A helical minibinder for release factor glutamine methyltransferase

The target is a release factor glutamine methyltransferase from Planococcaceae, an enzyme that methylates a conserved glutamine in translation release factors.

Target sequence: MKAQFKHVQEALSWASSYLQDNAREPMAAKFYLQDLLGWSSSDLMMKQFDPLTEEFMERFVAGVHKIAEGTPYQYVSGFAEFYGRPFQVTPDVLIPRPETEELIEQILRRKEEIFGAKSVRIVDIGTGSGCIAITLKCELPEADVTTVDISREAIQVAKQNATNLQADVTFLEGDMTAPIKGKKWDIFVSNPPYIADVEKQQMNDVVLDHEPHLALFAEEDGLYFYKKMIEKLPELLAERALVAFEIGYLQGPAVKGFLEAALPKATVEVVQDLNGRDRMVFATL

The site spans helices, loops and strands. It combines acidic residues, including Asp35, Glu81, Glu99 and Glu101, with polar groups at Gln34, Ser40 and Ser41 and nonpolar surface at Met27, Phe31 and Leu274. The binder, 66 residues long, meets it mainly through its third helix.

Starting binder: MNFYELFKGLDNKEFREALQEILEEVKEEVSEEDLESEKERYRVLRLAVEQTRRDAHRERKKIKNQ

Folding the sequences together gives this model.
């Protein structure tokens, strides 16, 4: 028998318990509900006893069942909010992570410090949903933003997002830096796959079973893409430049070492996320 | 723009109260035994930070749309 509810609070209470009973994260129910309604926690507090339409209730219940089966709630709703904007997502792309918003914040602050009002050329390696490239273009309308992905399917998702968000971004298909050979950049950013194969056993099955492995895993203890991109940086960077990488929390020393070896004039900094783990590496020329 | 600038629409008291409510809600959904582990404490913190960031973005939209 399907559950029926008169108002939002009843639906959320049921969904949270249902997910927990199925060994899923109960907070996914709240996030999913808030995404469908566009609500903050303050909205939820004030409106939790609002009635539900039958149509909404049916959509919400069906979605919660899919989440209980292990589907990420963002693939169920079809979008993920990133930096205050909705991004369409499908299983062809990694779901944007909250920690990656901190990478955006750091880049914007450092862009102002290094370049001031100068229009900059930005390249993002590993387009995914387009969340980095499109967000940087939206926040820096004067910037020239290019993004590269090996997956044609990911690029199609990202192009739709760029259209929806009115972001003029250049998309290139290819392996890492190959499509941008011979070009110089002011800002080089990447959130590449960095999870080592041996870490699979520690991963949440929701991520492992549904998100694209091409976007998650890397050879050489997760360091392969960093090594390959960094060895090309001397020929890809303008004289004044910023390099920005998202990293796994144990990779800071290694990635910093690669950058210092390739760019001996750069200042390299490992930066923690709000959860207190190393998450980012910046090199400034 | 740093983390604090994302939350300018909320005063420090409102931010702390919102974060505390989210942390208590997440604790209620997780057993006390699980919260003693470092992994569970990290997971709870990530969820709280995520909720706080989502709330900040949505509240900023309301201010801009007025």
């Amino acid at each position: 028998m399907k559950a029926q509810f008169k108002h939002v609070q009843e639906a959320l209470s049921w969904a949270s318990s249902y997910l927990q009973d199925n060994a899923r994260e109960p907070m996914a129910a709240k996030f999913y509900l808030q995404d469908l309604l566009g609500w903050s926690s303050s909205d939820l507090m004030m409106k939790q006893f609002d009635p539900l339409t039958e149509e909404f209730m049916e959509r919400f219940v069906a979605g919660v069942h899919k989440i209980a089966e292990g589907t990420p709630y963002q693939y169920v709703s079809g979008f993920a909010e990133f930096y205050g904007r909705p991004f369409q997502v499908t299983p062809d792309v990694l779901i944007p992570r909250p920690e990656t918003e901190e990478l955006i914040e750091q880049i914007l602050r450092r862009k102002e410090e290094i370049f001031g009002a100068k229009s900059v050329r930005i390249v993002d390696i590993g387009t995914g949903s387009g969340c980095i490239a499109i967000t940087l273009k939206c926040e820096l309308p004067e910037a020239d933003v290019t993004t590269v992905d090996i997956s044609r399917e990911a690029i199609q998702v990202a192009k739709q997002n760029a259209t929806n968000l009115q972001a003029d971004v250049t998309f290139l298909e290819g392996d890492m830096t190959a499509p941008i050979k011979g070009k110089k950049w002011d800002i080089f950013v990447s959130n590449p796959p960095y999870i080592a194969d041996v870490e699979k056993q520690q991963m949440n099955d929701v991520v492992l079973d549904h998100e694209p492995h091409l976007a998650l895993f890397a050879e050489e203890d997760g360091l392969y893409f960093y090594k390959k991109m960094i060895e090309k940086l001397p020929e890809l960077l303008a004289e004044r430049a910023l390099v920005a990488f998202e990293i796994g929390y144990l990779q800071g020393p290694a990635v910093k070492g690669f950058l210092e070896a390739a760019l001996p004039k750069a200042t390299v900094e490992v930066v923690q996320d709000l959860n207190g783990r190393d998450r980012m590496v910046f090199a400034t020329l | 723009m740093n983390f604090y600038e994302l939350f300018k629409g909320l005063d420090n008291k409102e931010f702390r109260e919102a974060l505390q409510e989210i942390l208590e809600e997440v604790k209620e959904e997780v057993s006390e035994e699980d919260l003693e582990s470092e992994k569970e404490r990290y997971r709870v913190l990530r969820l709280a930070v995520e909720q706080t960031r989502r709330d900040a973005h949505r509240e900023r939209k309301k201010i801009k749309n007025q």

All structures and effects on binding described here come from computation, not experiment. Each round alters the template, meaning the best design so far, and is compared with it.

Round 1. Glu28Lys is predicted to improve binding greatly and enters the template. Neither side chain at this second-helix position holds a steady contact with the target, although binder Phe15 now settles against target Leu274. Reversing the charge may suit the acidic site at a distance, but direct contacts do not explain the gain.

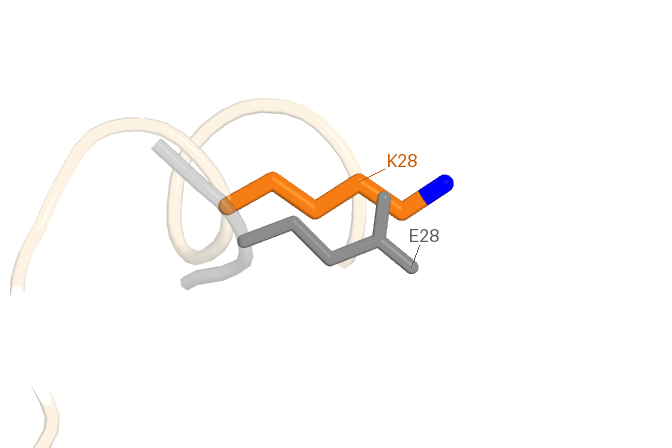
Glu28Lys, with the old binder laid onto the new pose, the old side chain gray and the new orange; target residues, blue in other close-ups, are too distant to be drawn. Dashes in these pictures mark polar contacts in a single prediction; the description keeps to bonds found in a majority of the models.

Round 2. Leu10Arg + Leu45Tyr + Glu59Asp is predicted to impair binding, so the template stands. Loop position 10 stays unengaged, Tyr45 still rests on target Asn275, and Asp59 keeps the hydrogen bond to target Ser40. The cost may be indirect, since binder Leu47 leaves target Phe31 and binder Gln51 loses its bond to target Ser41.

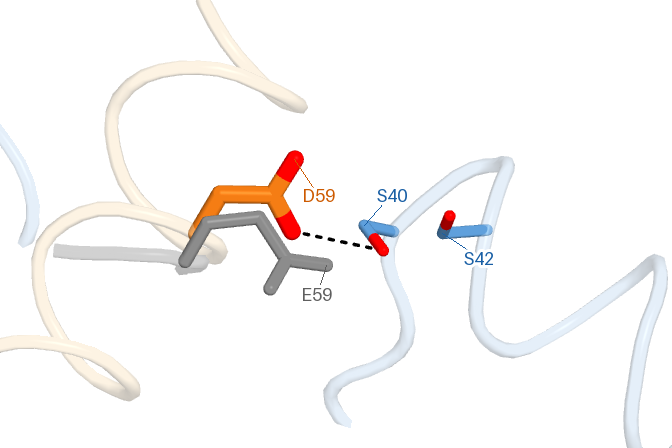
Glu59Asp beside target Ser40 and Ser42.

Round 3. Leu6Tyr + Leu10Tyr + Glu59Asp is also predicted to impair binding and is dropped. In the first helix, position 6 grazes target Glu105 instead of Leu274. Tyr10 gains a hydrogen bond to that glutamate, while Asp59 remains bonded to target Ser40 and near the like charge of Asp43. These contacts leave the decline unexplained.

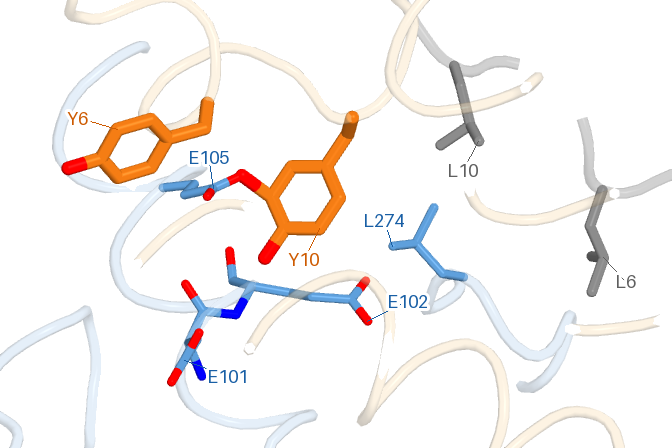
Leu6Tyr + Leu10Tyr near target Glu101, Glu102, Glu105 and Leu274, with the old binder laid onto the new pose.

Round 4. Tyr42Gln + Leu45Tyr + Arg53Thr, all in the third helix, is predicted to impair binding and is not kept. Gln42 and Tyr45 gain hydrogen bonds, but position 53 trades salt bridges with target Glu101 and Glu105 for bonds to the backbone of Tyr83 and Gly84. The binder shifts, and its Phe15 and Val49 leave target Leu274. The new bonds apparently fail to repay the lost charge pairing and packing.

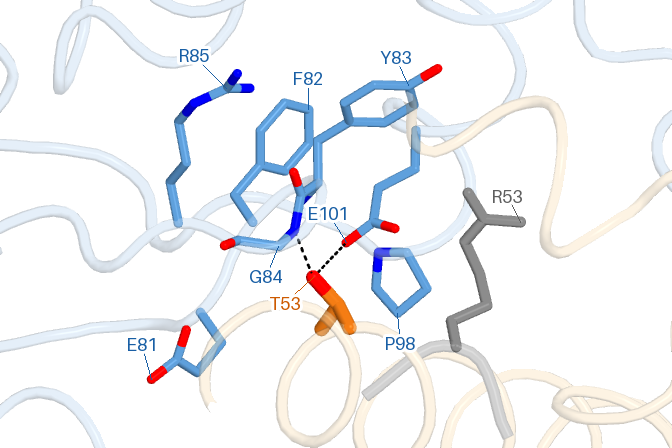
Arg53Thr among target Glu81, Tyr83, Gly84 and Glu101.

Round 5. Glu50Gln leaves predicted binding about the same, and the template keeps glutamate. The similarly sized amide lies against target Phe31 and Pro98 just as the acid does. It gains a hydrogen bond to target Tyr73 while binder Arg54 loses its own, suggesting a rearrangement with little net benefit.

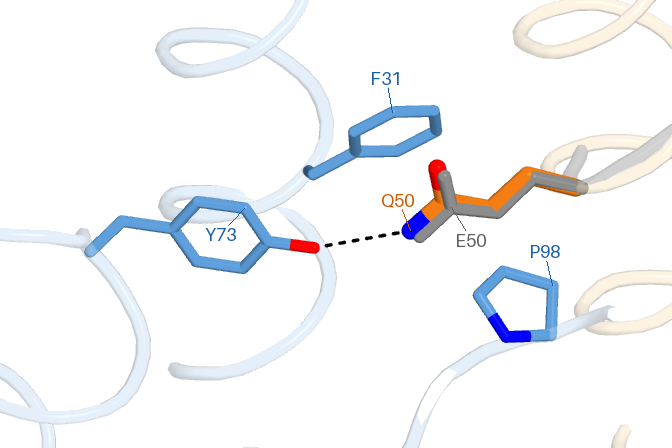
Glu50Gln with target Phe31, Tyr73 and Pro98.

Round 6. Together, Tyr42Glu + Arg53Lys + Lys61Glu are predicted to impair binding, and none is retained. Glu42 pairs with target Arg277, Lys53 with target Glu102, and Glu61 with target Arg85. However, the tyrosine's packing disappears, as do the salt bridges of binder Arg53 and Arg46, and Glu61 lies near target Glu139. The new ion pairs seem worth less than what they displace.

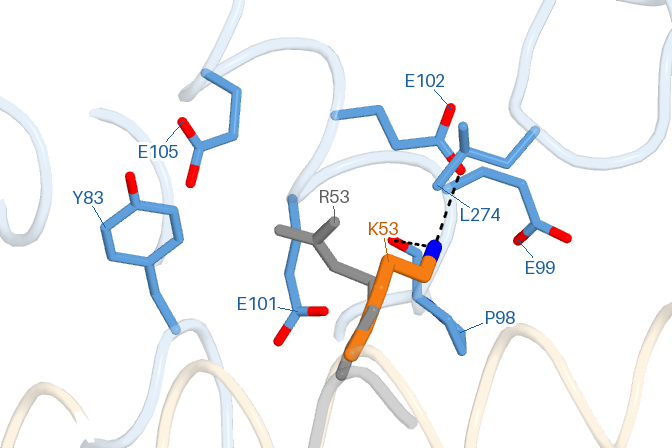
Arg53Lys amid target Pro98, Glu101, Glu102, Glu105 and Leu274.

Round 7. Gln51Met + Arg58Leu + Glu59Asp is predicted to impair binding severely and is discarded. Methionine offers packing but cannot reproduce the glutamine's hydrogen bonds to target Lys30, Gln34 and Ser41. Leu58 finds no lasting partner, whereas arginine pairs with target Asp35 and Glu81 and bonds to the backbone of Trp39. The binder shifts, plausibly because these polar anchors are gone, although their separate contributions are unresolved.

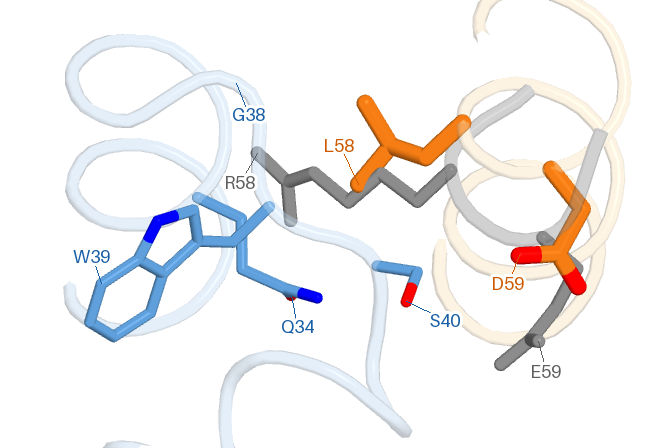
Arg58Leu + Glu59Asp near target Gln34, Gly38, Trp39 and Ser40, with the old binder laid onto the new pose.

Round 8. Arg46Glu + Arg54Phe + Arg58Leu is likewise predicted to impair binding severely, leaving the template unchanged. The variant cannot be placed reliably on the target, so its contacts are unknown. In the template, these arginines engage target Glu99, Asp35 and Glu81. Replacing them with an acid and hydrophobic residues probably undoes the charge match with the site.

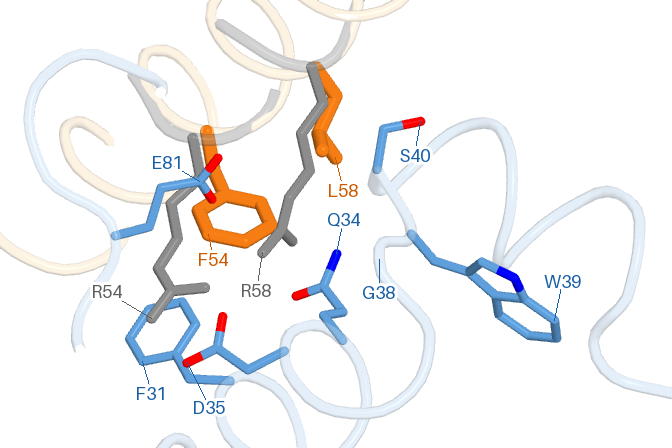
Arg54Phe + Arg58Leu, laid onto the earlier design's pose, near target Phe31, Asp35, Trp39 and Glu81.

Round 9. Arg46Trp is predicted to impair binding sharply and is set aside. Arginine forms a salt bridge with target Glu99 and leans on Asn275, whereas tryptophan only brushes them. Binder Tyr42, Leu45 and Val49 also lose packing on the target's Leu274–Asn275 loop. This isolated change suggests that a flexible, positive side chain helps seat this end of the helix.

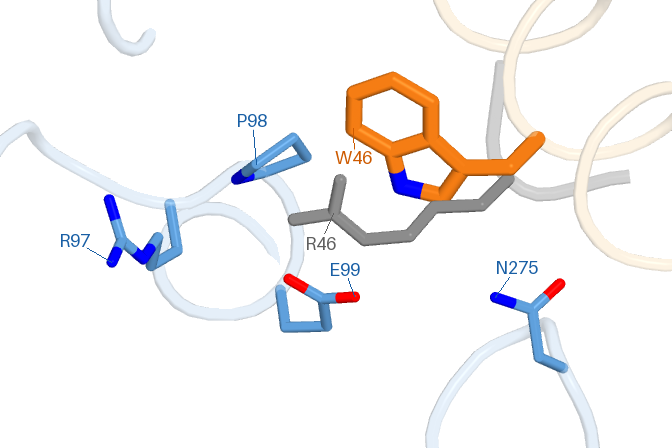
Arg46Trp beside target Arg97, Pro98, Glu99 and Asn275.

Round 10. Arg46Leu + Gln51Glu + His57Gln is predicted to impair binding greatly, and the template stays. No dependable model of the complex emerges. Leucine cannot pair with target Glu99, Glu51 lacks the amide's hydrogen-bond donor, and Gln57 removes the ring lying on target Tyr83 and Gly84. Any of these could contribute.

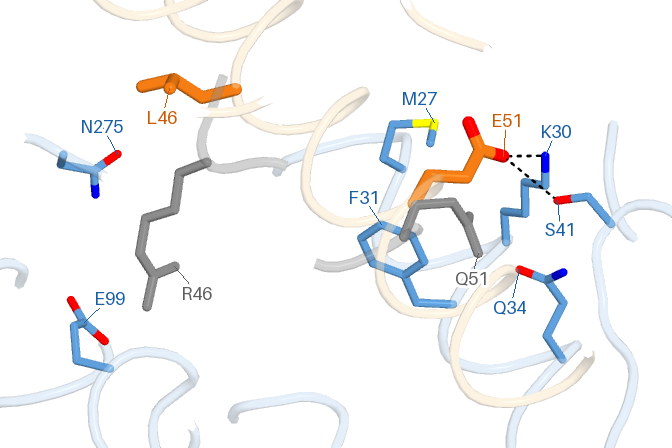
Arg46Leu + Gln51Glu with target Lys30, Gln34, Ser41, Glu99 and Asn275.

Round 11. Leu6Lys + Ser31Ala + His57Tyr is predicted to improve binding, and all three changes join Lys28 in the template. Lys6 and Ala31 have no steady target partners. Tyr57 keeps a ring against target Tyr83 and Gly84 but gives up histidine's hydrogen bond to Glu101. Elsewhere, binder Arg16 pairs with target Glu139, and binder Leu23 replaces Phe15 against target Leu274. The benefit may lie in this wider adjustment and cannot be assigned to one change.

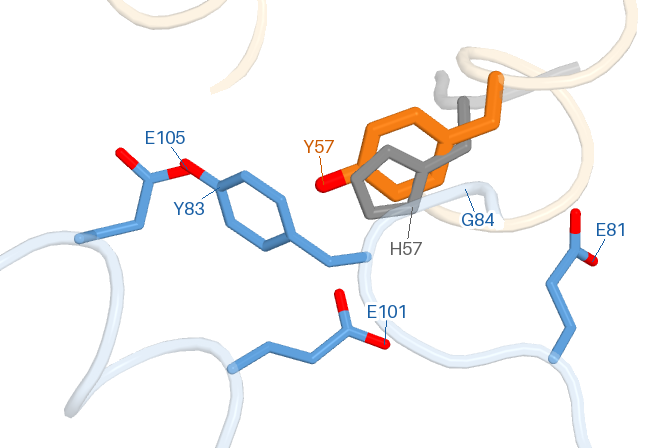
His57Tyr among target Glu81, Tyr83, Gly84, Glu101 and Glu105.

Round 12. Against the new template, Leu45Val + Arg53Met + Arg54Phe is predicted to impair binding severely and is rejected. Each new side chain still touches the target. Yet Met53 forfeits the salt bridge to target Glu101, and Phe54 loses the salt bridge to target Asp35 and the hydrogen bond to Tyr73. Packing alone appears a poor substitute for charge beside these acids.

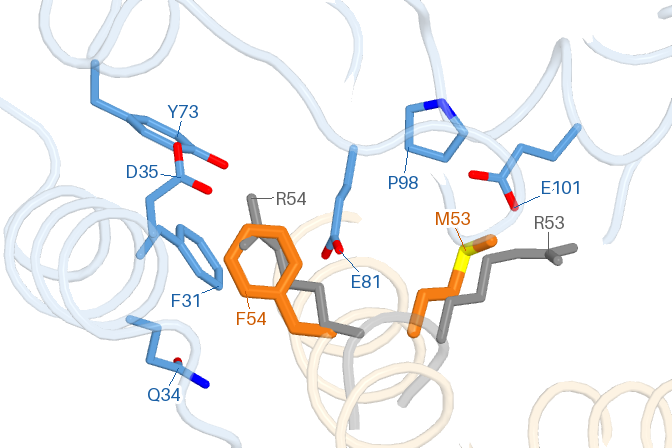
Arg53Met + Arg54Phe with target Phe31, Gln34, Asp35, Tyr73 and Glu101.

Round 13. With Ala48Ser, predicted binding is essentially unchanged, and alanine stays. Although the position belongs to the third helix, neither small side chain steadily engages the target, which probably explains the tolerance.

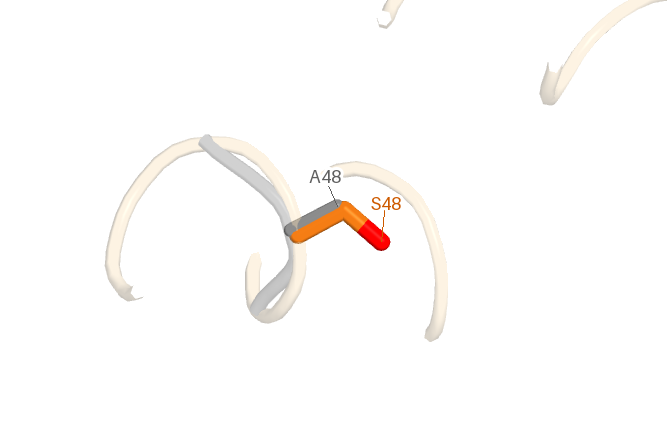
Ala48Ser, with no target residue near enough to be drawn.

Round 14. Leu23Ser + Tyr42Ser + Asp55Leu is predicted to impair binding greatly and is not adopted. The variant's placement is too uncertain to interpret. In the template, Leu23 covers target Leu274, Tyr42 lies against target Asn275 and Arg277, and Asp55 hydrogen-bonds to target Ser41. Shrinking the packing residues while removing that acceptor may loosen both ends of the interface.

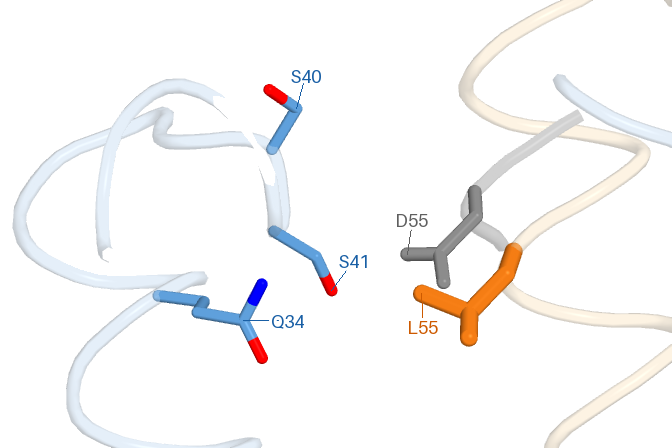
Asp55Leu near target Gln34, Ser40 and Ser41.

Round 15. Asp11Asn has little predicted effect on binding and is not carried forward. This loop position makes no lasting target contact in either form, so its charge seems to matter little.

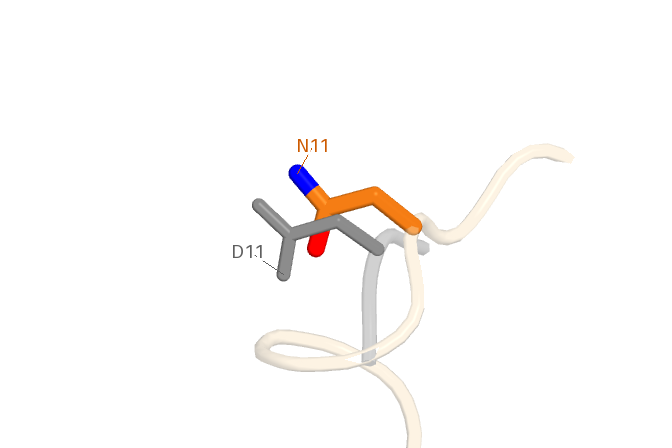
Asp11Asn, with no target residue within drawing distance.

Round 16. Asp55Glu is predicted to impair binding sharply, so aspartate remains. Glutamate preserves the hydrogen bonds to the side chain and backbone of target Ser41. However, binder Gln51 loses its bonds to target Lys30 and Gln34, and binder Leu47 leaves target Phe31. The extra methylene apparently keeps the local contact at its neighbours' expense, so even a conservative change can be costly.

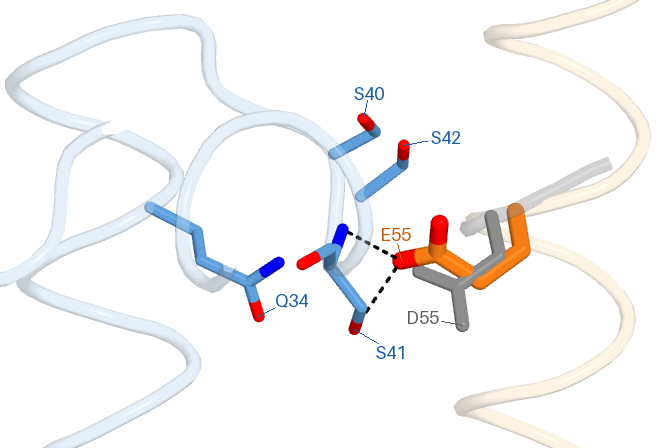
Asp55Glu beside target Gln34, Ser40, Ser41 and Ser42.

The best design is the template from round 11, carrying Leu6Lys + Glu28Lys + Ser31Ala + His57Tyr. Its interface is modelled with confidence, and it is predicted to bind far better than the starting binder.

Final binder: MNFYEKFKGLDNKEFREALQEILEEVKKEVAEEDLESEKERYRVLRLAVEQTRRDAYRERKKIKNQ

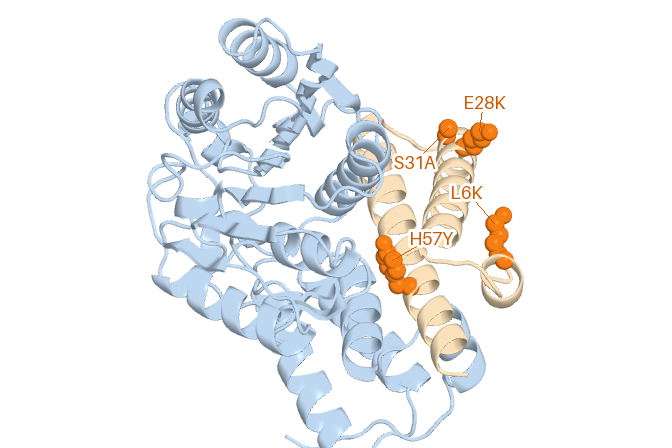
The final complex, with the target pale blue, the binder pale orange and side chains that differ from the start as orange spheres.

For this target, the predictions favor a helix that presents arginines to the site's acids: binder Arg46 to target Glu99, Arg53 to Glu101, Arg54 to Asp35, and Arg58 to Asp35 and Glu81. The evidence is cleanest for Arg46, the only one changed alone. They also favor closely fitted polar groups, with an amide at binder position 51 facing target Lys30, Gln34 and Ser41, and a short aspartate at 55 facing the same serine.

Packing surrounds these anchors, with binder Leu47 on target Met27 and Phe31, binder Leu23, Tyr42, Leu45 and Val49 along the target's Leu274–Arg277 loop, and a ring at binder position 57 on target Tyr83 and Gly84. Away from direct contact, lysine is favored over glutamate at binder position 28, while positions 11 and 48 tolerate mild changes, as does 50 within the interface. The predictions argue against trading the arginines for hydrophobic or acidic residues, lengthening Asp55, or adding new polar contacts at the cost of established ones.